# Changing a nanobody at the surface of a Meiothermus protein

The target is a DUF1320 domain-containing protein from Meiothermus. The site is a mostly helical surface that mixes hydrophobic and charged side chains, with a short loop alongside.

Target sequence, possibly one domain of the protein: MPYLDTAELKTRKREEAMRYALDPEASTWTTLVEARAQAALQDAADIIDSFVGQRYTLPLPPVRALKRVNADIAFYLILARRGFQEGTADDVVVRDYEEALKWLRLVAEGKAQIPADDGAPIPPGEAAGGVVSAEAKPEIKAAPRVFGRDKLKNW

Starting nanobody: QVQLQESGGGLVQPGGSLRLSCAASGSPSRVSLMGWYRQDPGKGRELVALIDSEDFPGYAGSVKGRFTISRDNAKNTVYLEMSSLKPEDTAVYYCNALFLLSDGRFKDFWGQGTQVTVSS

Computed backbone of the complex, before any changes:
Amino acid sequence: MPYLDTAELKTRKREEAMRYALDPEASTWTTLVEARAQAALQDAADIIDSFVGQRYTLPLPPVRALKRVNADIAFYLILARRGFQEGTADDVVVRDYEEALKWLRLVAEGKAQIPADDGAPIPPGEAAGGVVSAEAKPEIKAAPRVFGRDKLKNW
Amino acid sequence: QVQLQESGGGLVQPGGSLRLSCAASGSPSRVSLMGWYRQDPGKGRELVALIDSEDFPGYAGSVKGRFTISRDNAKNTVYLEMSSLKPEDTAVYYCNALFLLSDGRFKDFWGQGTQVTVSS
């Protein structure tokens, strides 16, 4: 169900920071730490799906864009167990989370598309309803920009 | 210090409607994400709906089109309008919120739960 597993999460985010937040008493990545990390990945994936499922048919493939936001949201949820200190490196974690949510809202609104790994946009599902916004954002179509627009596939 | 209080649960027949409320008390600075989770006995907790700091909603696929989440920011209250209820919606519904507190900490808060039972 998550877009990435804990092994890949550990390659993207600092393992020791997560281990401590998940269990301050653990000196290694124990079974308890692993279970809690998996739960955070699942919770983050559920948040992702609650936004993108408004335009896309689930399940979606684990493309790089979805893996990135799954990791950013999961890391935020993990570190929230210890809390965040404003004005420290924690600010990056909070910012990445907020930017992930912003992107998910744009996807749900039809203002951004999820790129496949080759850069081409994944087609939305029929029930997505398209652009409900008044702009009907024509640029979403051929238009707006040329570098792949949407792309993703190199827009 | 922040507490969440759910209300509005109850017994309803299939096809019926309920409105759940979750009121936050205390002095939260800003909410990042509020929402509803549900849990059947012996099962894991399931996300139902959420609403973010821009009042944008998200829904689990099982409730999309039947449930509507909204928020009254002036009162720090989140609502879940449930319609076309099914026996599968029977669960304890928990309100959840991630608040940014005035001292810069995010804190996760949960309500005590309210029972929703859909049965003929």

The structures and binding outcomes here are computed predictions, not measurements. Residues are numbered sequentially along each chain, without an antibody scheme. Each mutant is made from, and compared with, the best design so far, called the parent. CDR1, CDR2 and CDR3 are the nanobody's three binding loops.

## 1. L50I and F56N

In CDR2, L50 rests against the target's I47 and F51, while F56 lies across its F51, R105, A108 and E109. Would the L50I and F56N mutant outcompete the parent?

No, it is predicted to lose, and it has no reliable placement on the target. Shrinking an aromatic ring to a polar amide probably costs packing, though L50I may contribute.

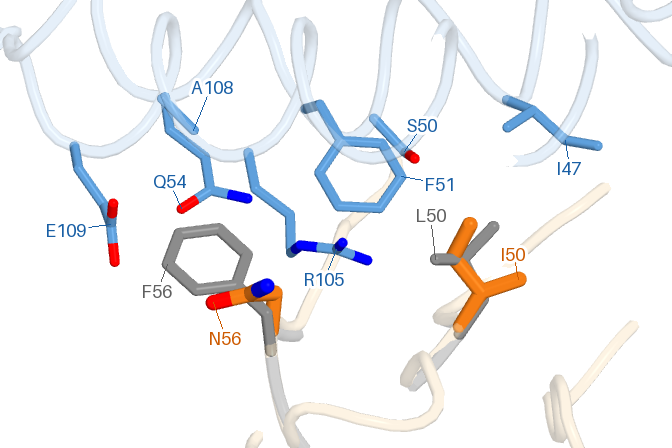
L50I and F56N laid onto the parent's pose, with old side chains gray, new ones orange and target residues, including I47, F51 and R105, blue. These views use one predicted model apiece and draw its polar contacts as dashes; only those that persist from model to model count as bonds in the text.

## 2. L98N and L100H

In CDR3, L98 only grazes the target's Y76, L77 and Y97, and L100 has no lasting contact. Do L98N and L100H tend to improve or spoil binding?

They greatly improve predicted binding, and this mutant becomes the parent. N98 sits against target Y76 and hydrogen bonds to target Y97. Binder L33 gains contact with target L101, while binder L50 leaves target F51. An amide may suit these tyrosines better than leucine does, but neither change can be credited alone.

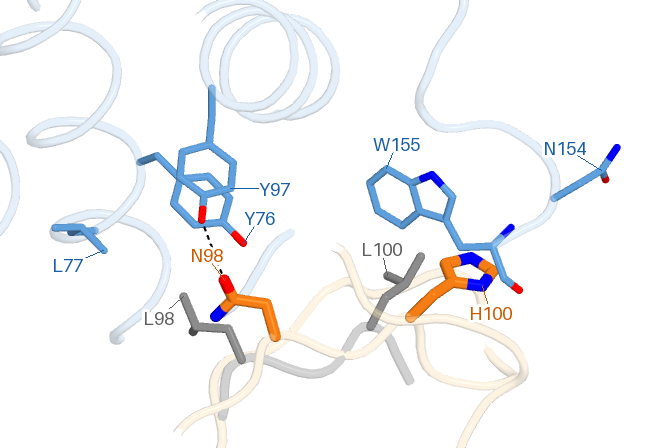
L98N and L100H, with target Y76, L77 and Y97.

## 3. L33I and D52E

L33 in CDR1 touches target L101, and D52 in CDR2 forms a salt bridge with target R105. Are L33I and D52E harmful or helpful to the complex?

Very harmful in the prediction, which settles on no clear binding arrangement. Both changes preserve chemical character, so branching or reach probably matters at one or both positions.

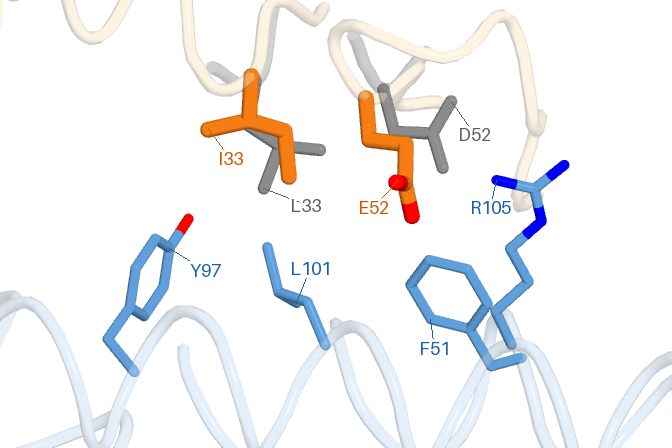
L33I and D52E, with target F51, L101 and R105.

## 4. F56I and G104S

Binder F56 covers the target's F51, Q54, R105, A108 and E109, while G104 in CDR3 brushes target E86. Would F56I with G104S beat the parent?

No, it is expected to lose. S104 gains a hydrogen bond to target E86, but I56 misses target Q54 and A108, and binder F106 leaves target Y76. The lost packing may outweigh the new bond.

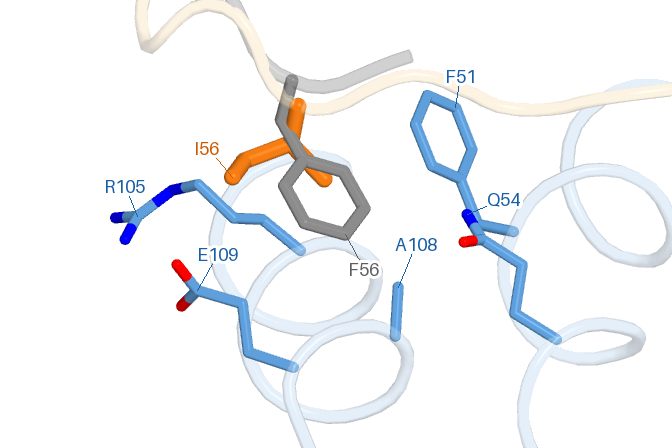
F56I, with target F51, Q54, R105, A108 and E109.

## 5. E54N

E54 in CDR2 leans on target R105. Does E54N tend to improve or spoil binding to the target?

It spoils binding, as modelled. N54 still touches the arginine, but the nanobody shifts, and its G104 gains a backbone hydrogen bond with target E86. A negative charge beside that arginine is plausibly useful even without a salt bridge.

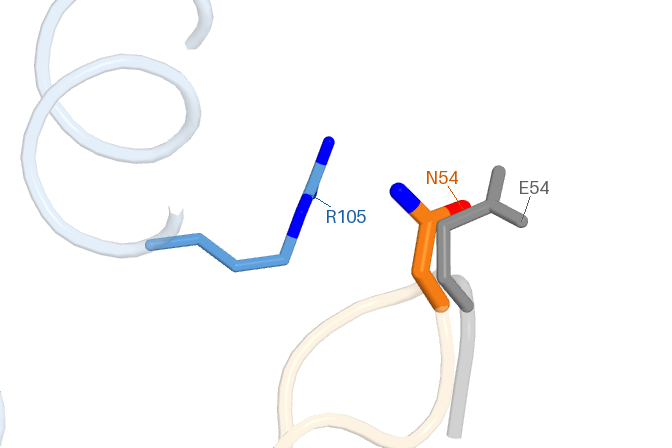
E54N, with target R105.

## 6. S29M and G58L

S29 in CDR1 has no stable partner, and G58 in CDR2 skims the target's S50, F51 and Q54. Do S29M and G58L hurt or help?

They are predicted to hurt badly, leaving the nanobody's position uncertain. Leucine may not fit where glycine approaches the helix, although S29M is not ruled out.

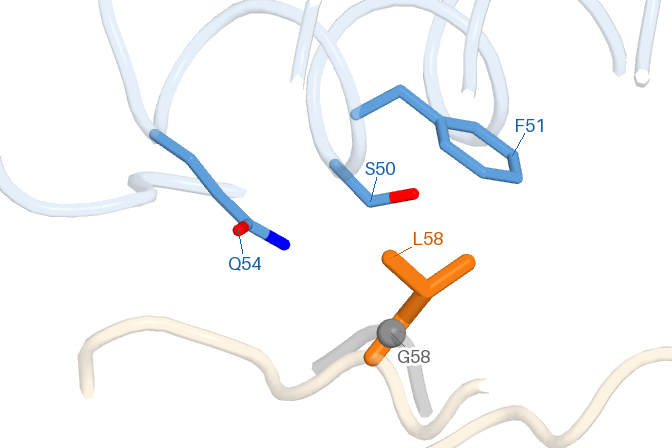
G58L, with target S50, F51 and Q54.

## 7. P57T and H100Y

The backbone of P57 in CDR2 hydrogen bonds to target Q54, while H100 in CDR3 makes no consistent contact. Could P57T with H100Y outcompete the parent?

No, it is predicted to lose heavily, and no dependable complex emerges. Proline's ring may hold CDR2 in shape, but this pair cannot separate the two effects.

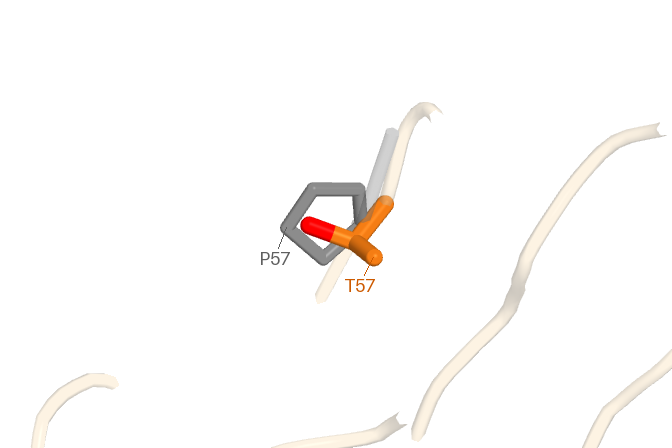
P57T, with no target residue near enough to draw.

## 8. F106V

F106 in CDR3 lies against the target's Y76 and F84. Does F106V tend to improve or spoil binding?

It improves predicted binding and is carried forward. V106 still touches target F84 and adds a hydrogen bond between their backbones. Binder G104 pairs likewise with target E86, and binder S32 and H100 hydrogen bond to target E98. The smaller side chain may let CDR3 line up along the target's loop.

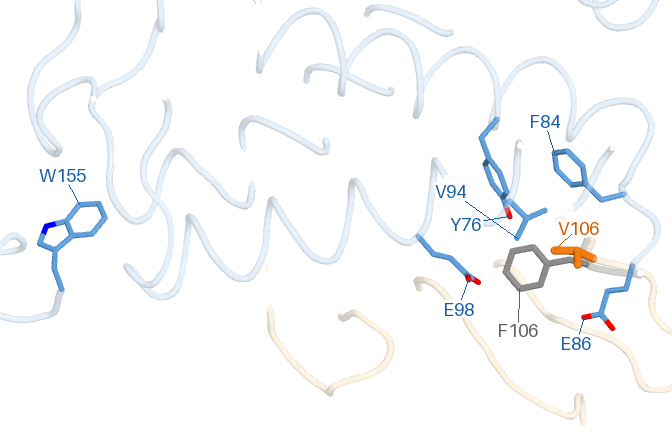
F106V, with target Y76, F84, E86 and E98.

## 9. D108E

D108 in CDR3 has no persistent contact with the target. Is D108E harmful or helpful?

Neither: the prediction is roughly neutral, and the parent stays. E108 also finds no steady partner, which may explain the tolerance. Binder H100 loses its bond to target E98 at no evident cost.

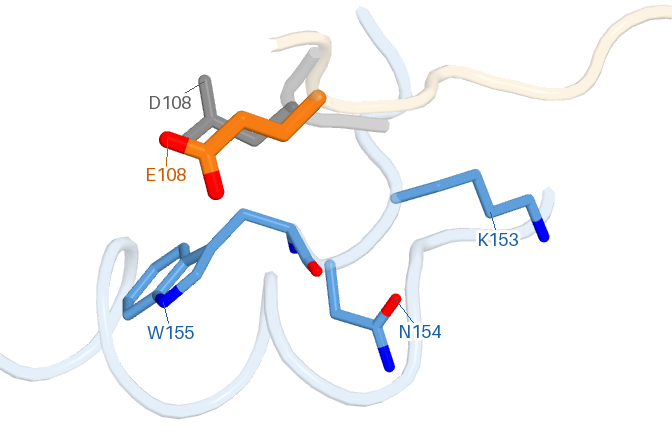
D108E, with target K153, N154 and W155.

## 10. F56Y

Binder F56 spans the target's F51, R105, A108 and E109. Would F56Y, which adds only a hydroxyl, win against the parent?

No, it is predicted to fall far behind. Y56 keeps those contacts and adds hydrogen bonds to target Q54 and the backbone of target A108, while binder S32 loses its bond to target E98. The contacts do not explain so large a drop, though stripping water from the hydroxyl may be costly.

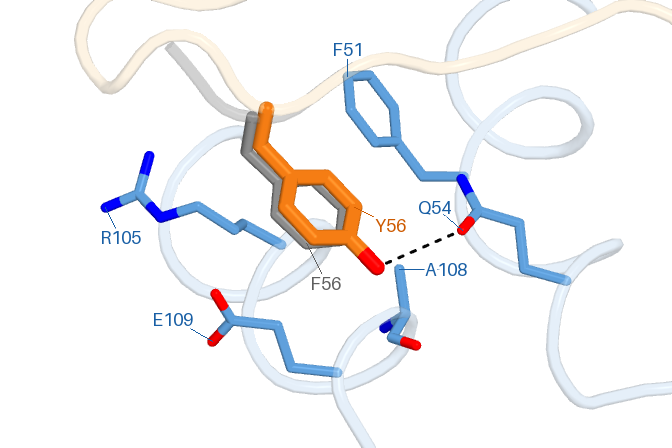
F56Y, with target F51, Q54, R105, A108 and E109.

## 11. P57T

Binder P57 holds target Q54 through a backbone hydrogen bond. Does P57T alone strengthen or weaken binding?

It sharply weakens predicted binding, and the nanobody cannot be placed with confidence. This change therefore does damage without H100Y. Threonine offers the same backbone carbonyl, so proline's rigidity is probably what matters.

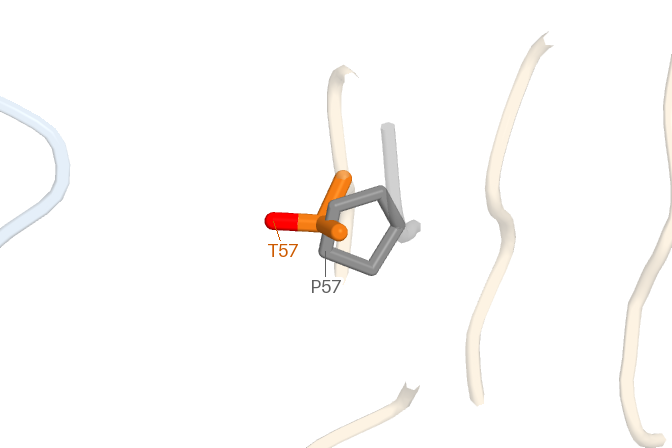
P57T, with no target residue within drawing range.

## 12. L50Q and Y59L

In CDR2, L50 touches target I47, and Y59 shares a backbone hydrogen bond with target S50. Do L50Q and Y59L harm or help the complex?

They harm it severely in the prediction, which yields no trustworthy pose. Glutamine may be too polar beside target I47, or binder position 59 may need its ring.

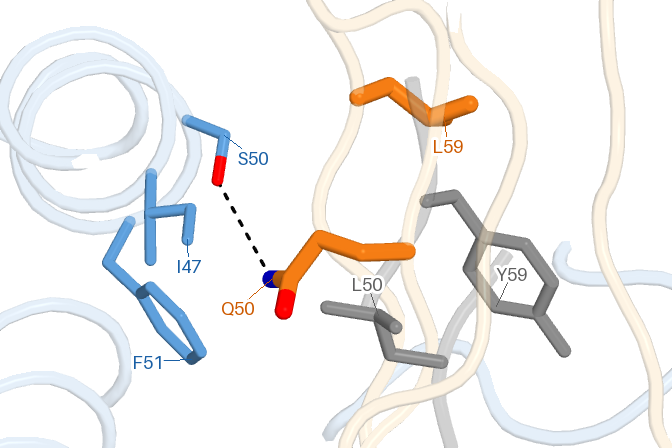
L50Q and Y59L, with target I47, S50 and F51.

## 13. Y59F

Binder Y59 meets target S50 backbone to backbone. Would Y59F outcompete the parent?

Plausibly not; they are predicted to be evenly matched, and the parent is kept. F59 makes the same hydrogen bond, so the hydroxyl looks dispensable.

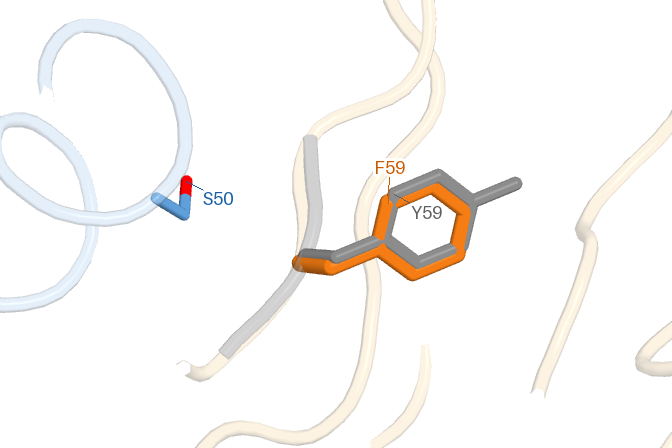
Y59F, with target S50.

## 14. F56L

The ring of binder F56 rests on the target's F51, R105, A108 and E109. Does F56L improve or spoil binding?

It spoils predicted binding badly. L56 reaches only target F51 and R105, and binder S32 loses its bond to target E98. Being hydrophobic seems insufficient here without the ring's breadth.

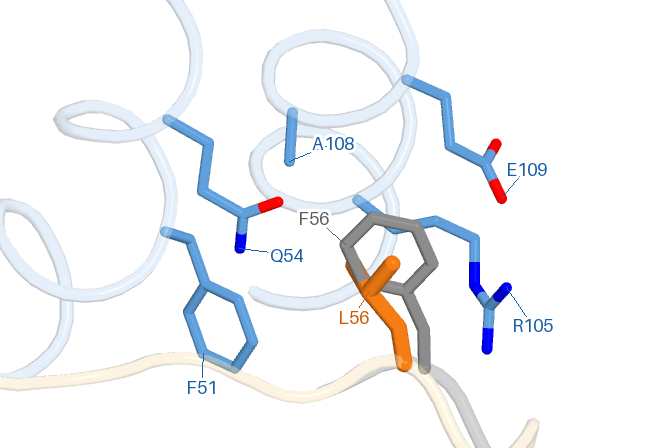
F56L, with target F51, R105, A108 and E109.

## 15. R30H and L33E

In CDR1, R30 forms a salt bridge with target E98, and L33 nestles against target I47 and L101. Are R30H and L33E harmful or helpful?

Very harmful, as computed, with no convincing docking. Mostly neutral histidine would weaken the salt bridge, and glutamate would put charge on a hydrophobic patch. Either could be responsible.

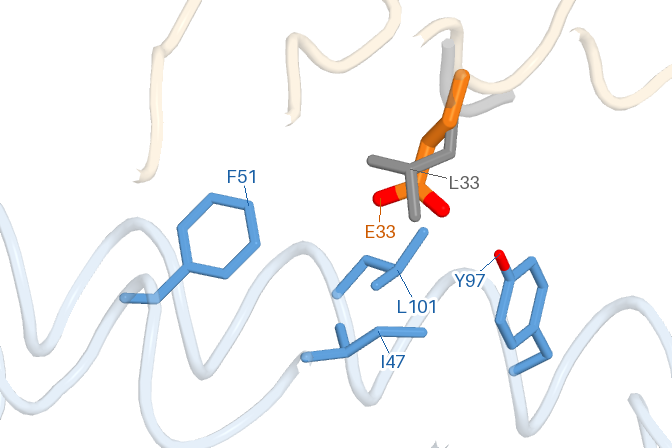
L33E laid onto the parent's pose, with target I47, F51, Y97 and L101.

## 16. S32F and G58T

S32 in CDR1 hydrogen bonds to target E98, while binder G58 lightly touches the target's S50, F51 and Q54. Would S32F with G58T beat the parent?

No, it is expected to lose by a wide margin. F32 contacts target V94, Y97 and E98, T58 bonds to target S50 and presses on target F51, and binder V106 gains target Y76 and V94. However, the backbone bonds from binder Y59 to target S50 and binder G104 to target E86 disappear. Added bulk may push those backbones out of alignment.

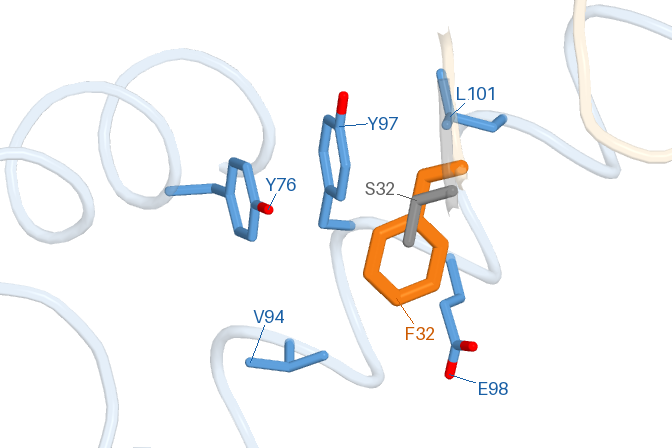
S32F, with target V94, Y97 and E98.

## 17. G104Y

Binder G104 shares a backbone hydrogen bond with target E86. Is G104Y likely to improve or spoil the nanobody's hold on the target?

It is predicted to spoil it. Y104 finds no steady contact, binder V106 loses its backbone bond to target F84, and binder S32 its bond to target E98. Glycine may permit a turn that keeps the loops paired.

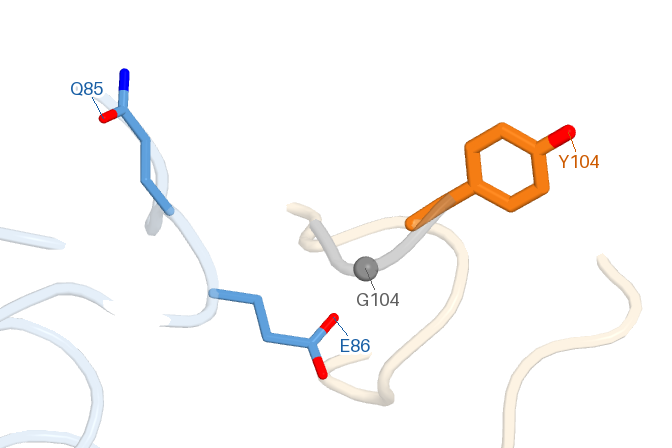
G104Y, with target Q85 and E86.

## 18. R105I

The nanobody's own R105, in CDR3, makes only glancing contact with target F84 and Q85. Does R105I hurt or help?

It is predicted to help, and the change is kept. I105 settles against target Q85. Binder R30 gains a salt bridge with target E86, binder S32 touches target Y97, and binder H100 moves its hydrogen bond from target E98 to target Y76. Isoleucine favors an extended backbone, which may suit pairing with the target's loop.

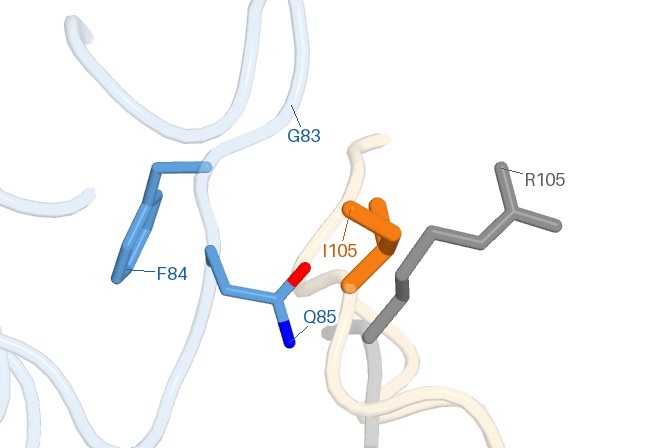
Binder R105I, with target G83, F84 and Q85.

## What this target wants from a binder

The best design carries L98N, L100H, R105I and F106V, and is predicted to bind far better than the starting nanobody.

Final sequence: QVQLQESGGGLVQPGGSLRLSCAASGSPSRVSLMGWYRQDPGKGRELVALIDSEDFPGYAGSVKGRFTISRDNAKNTVYLEMSSLKPEDTAVYYCNANFHLSDGIVKDFWGQGTQVTVSS

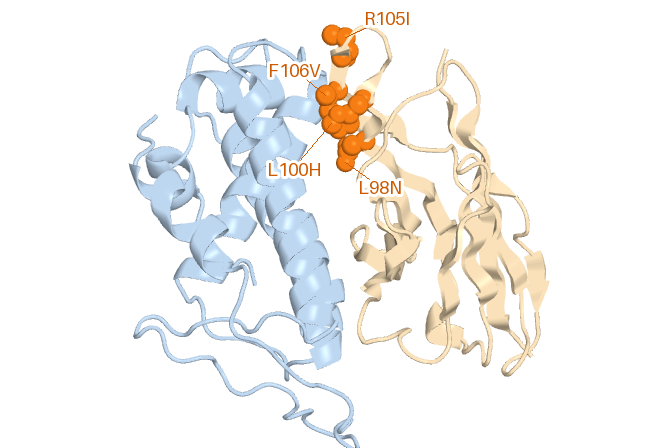
The whole final complex, with the target pale blue, the binder pale orange and the changed side chains as orange spheres.

In CDR2, the predictions favor phenylalanine at 56, spread over the target's F51, R105, A108 and E109. They also favor proline at 57 and keeping the acidic D52 and E54 beside target R105. Binder position 59 bonds through its backbone and accepts tyrosine or phenylalanine. Evidence from paired changes, which is less certain, supports keeping binder L33 and L50 on the hydrophobic patch around target I47, binder R30 near target E98, and small residues at binder positions 32 and 58.

In CDR3, the predictions favor the polar pair N98 and H100 near target Y76. Further along, they prefer glycine at 104 and the branched hydrophobic I105 and V106, a stretch that pairs backbones with target F84 and E86.

They argue against replacing binder F56 or P57, neutralizing binder E54, or adding bulk where the two backbones meet. Extra contacts alone are a poor guide, since several mutants gain hydrogen bonds and still lose predicted binding.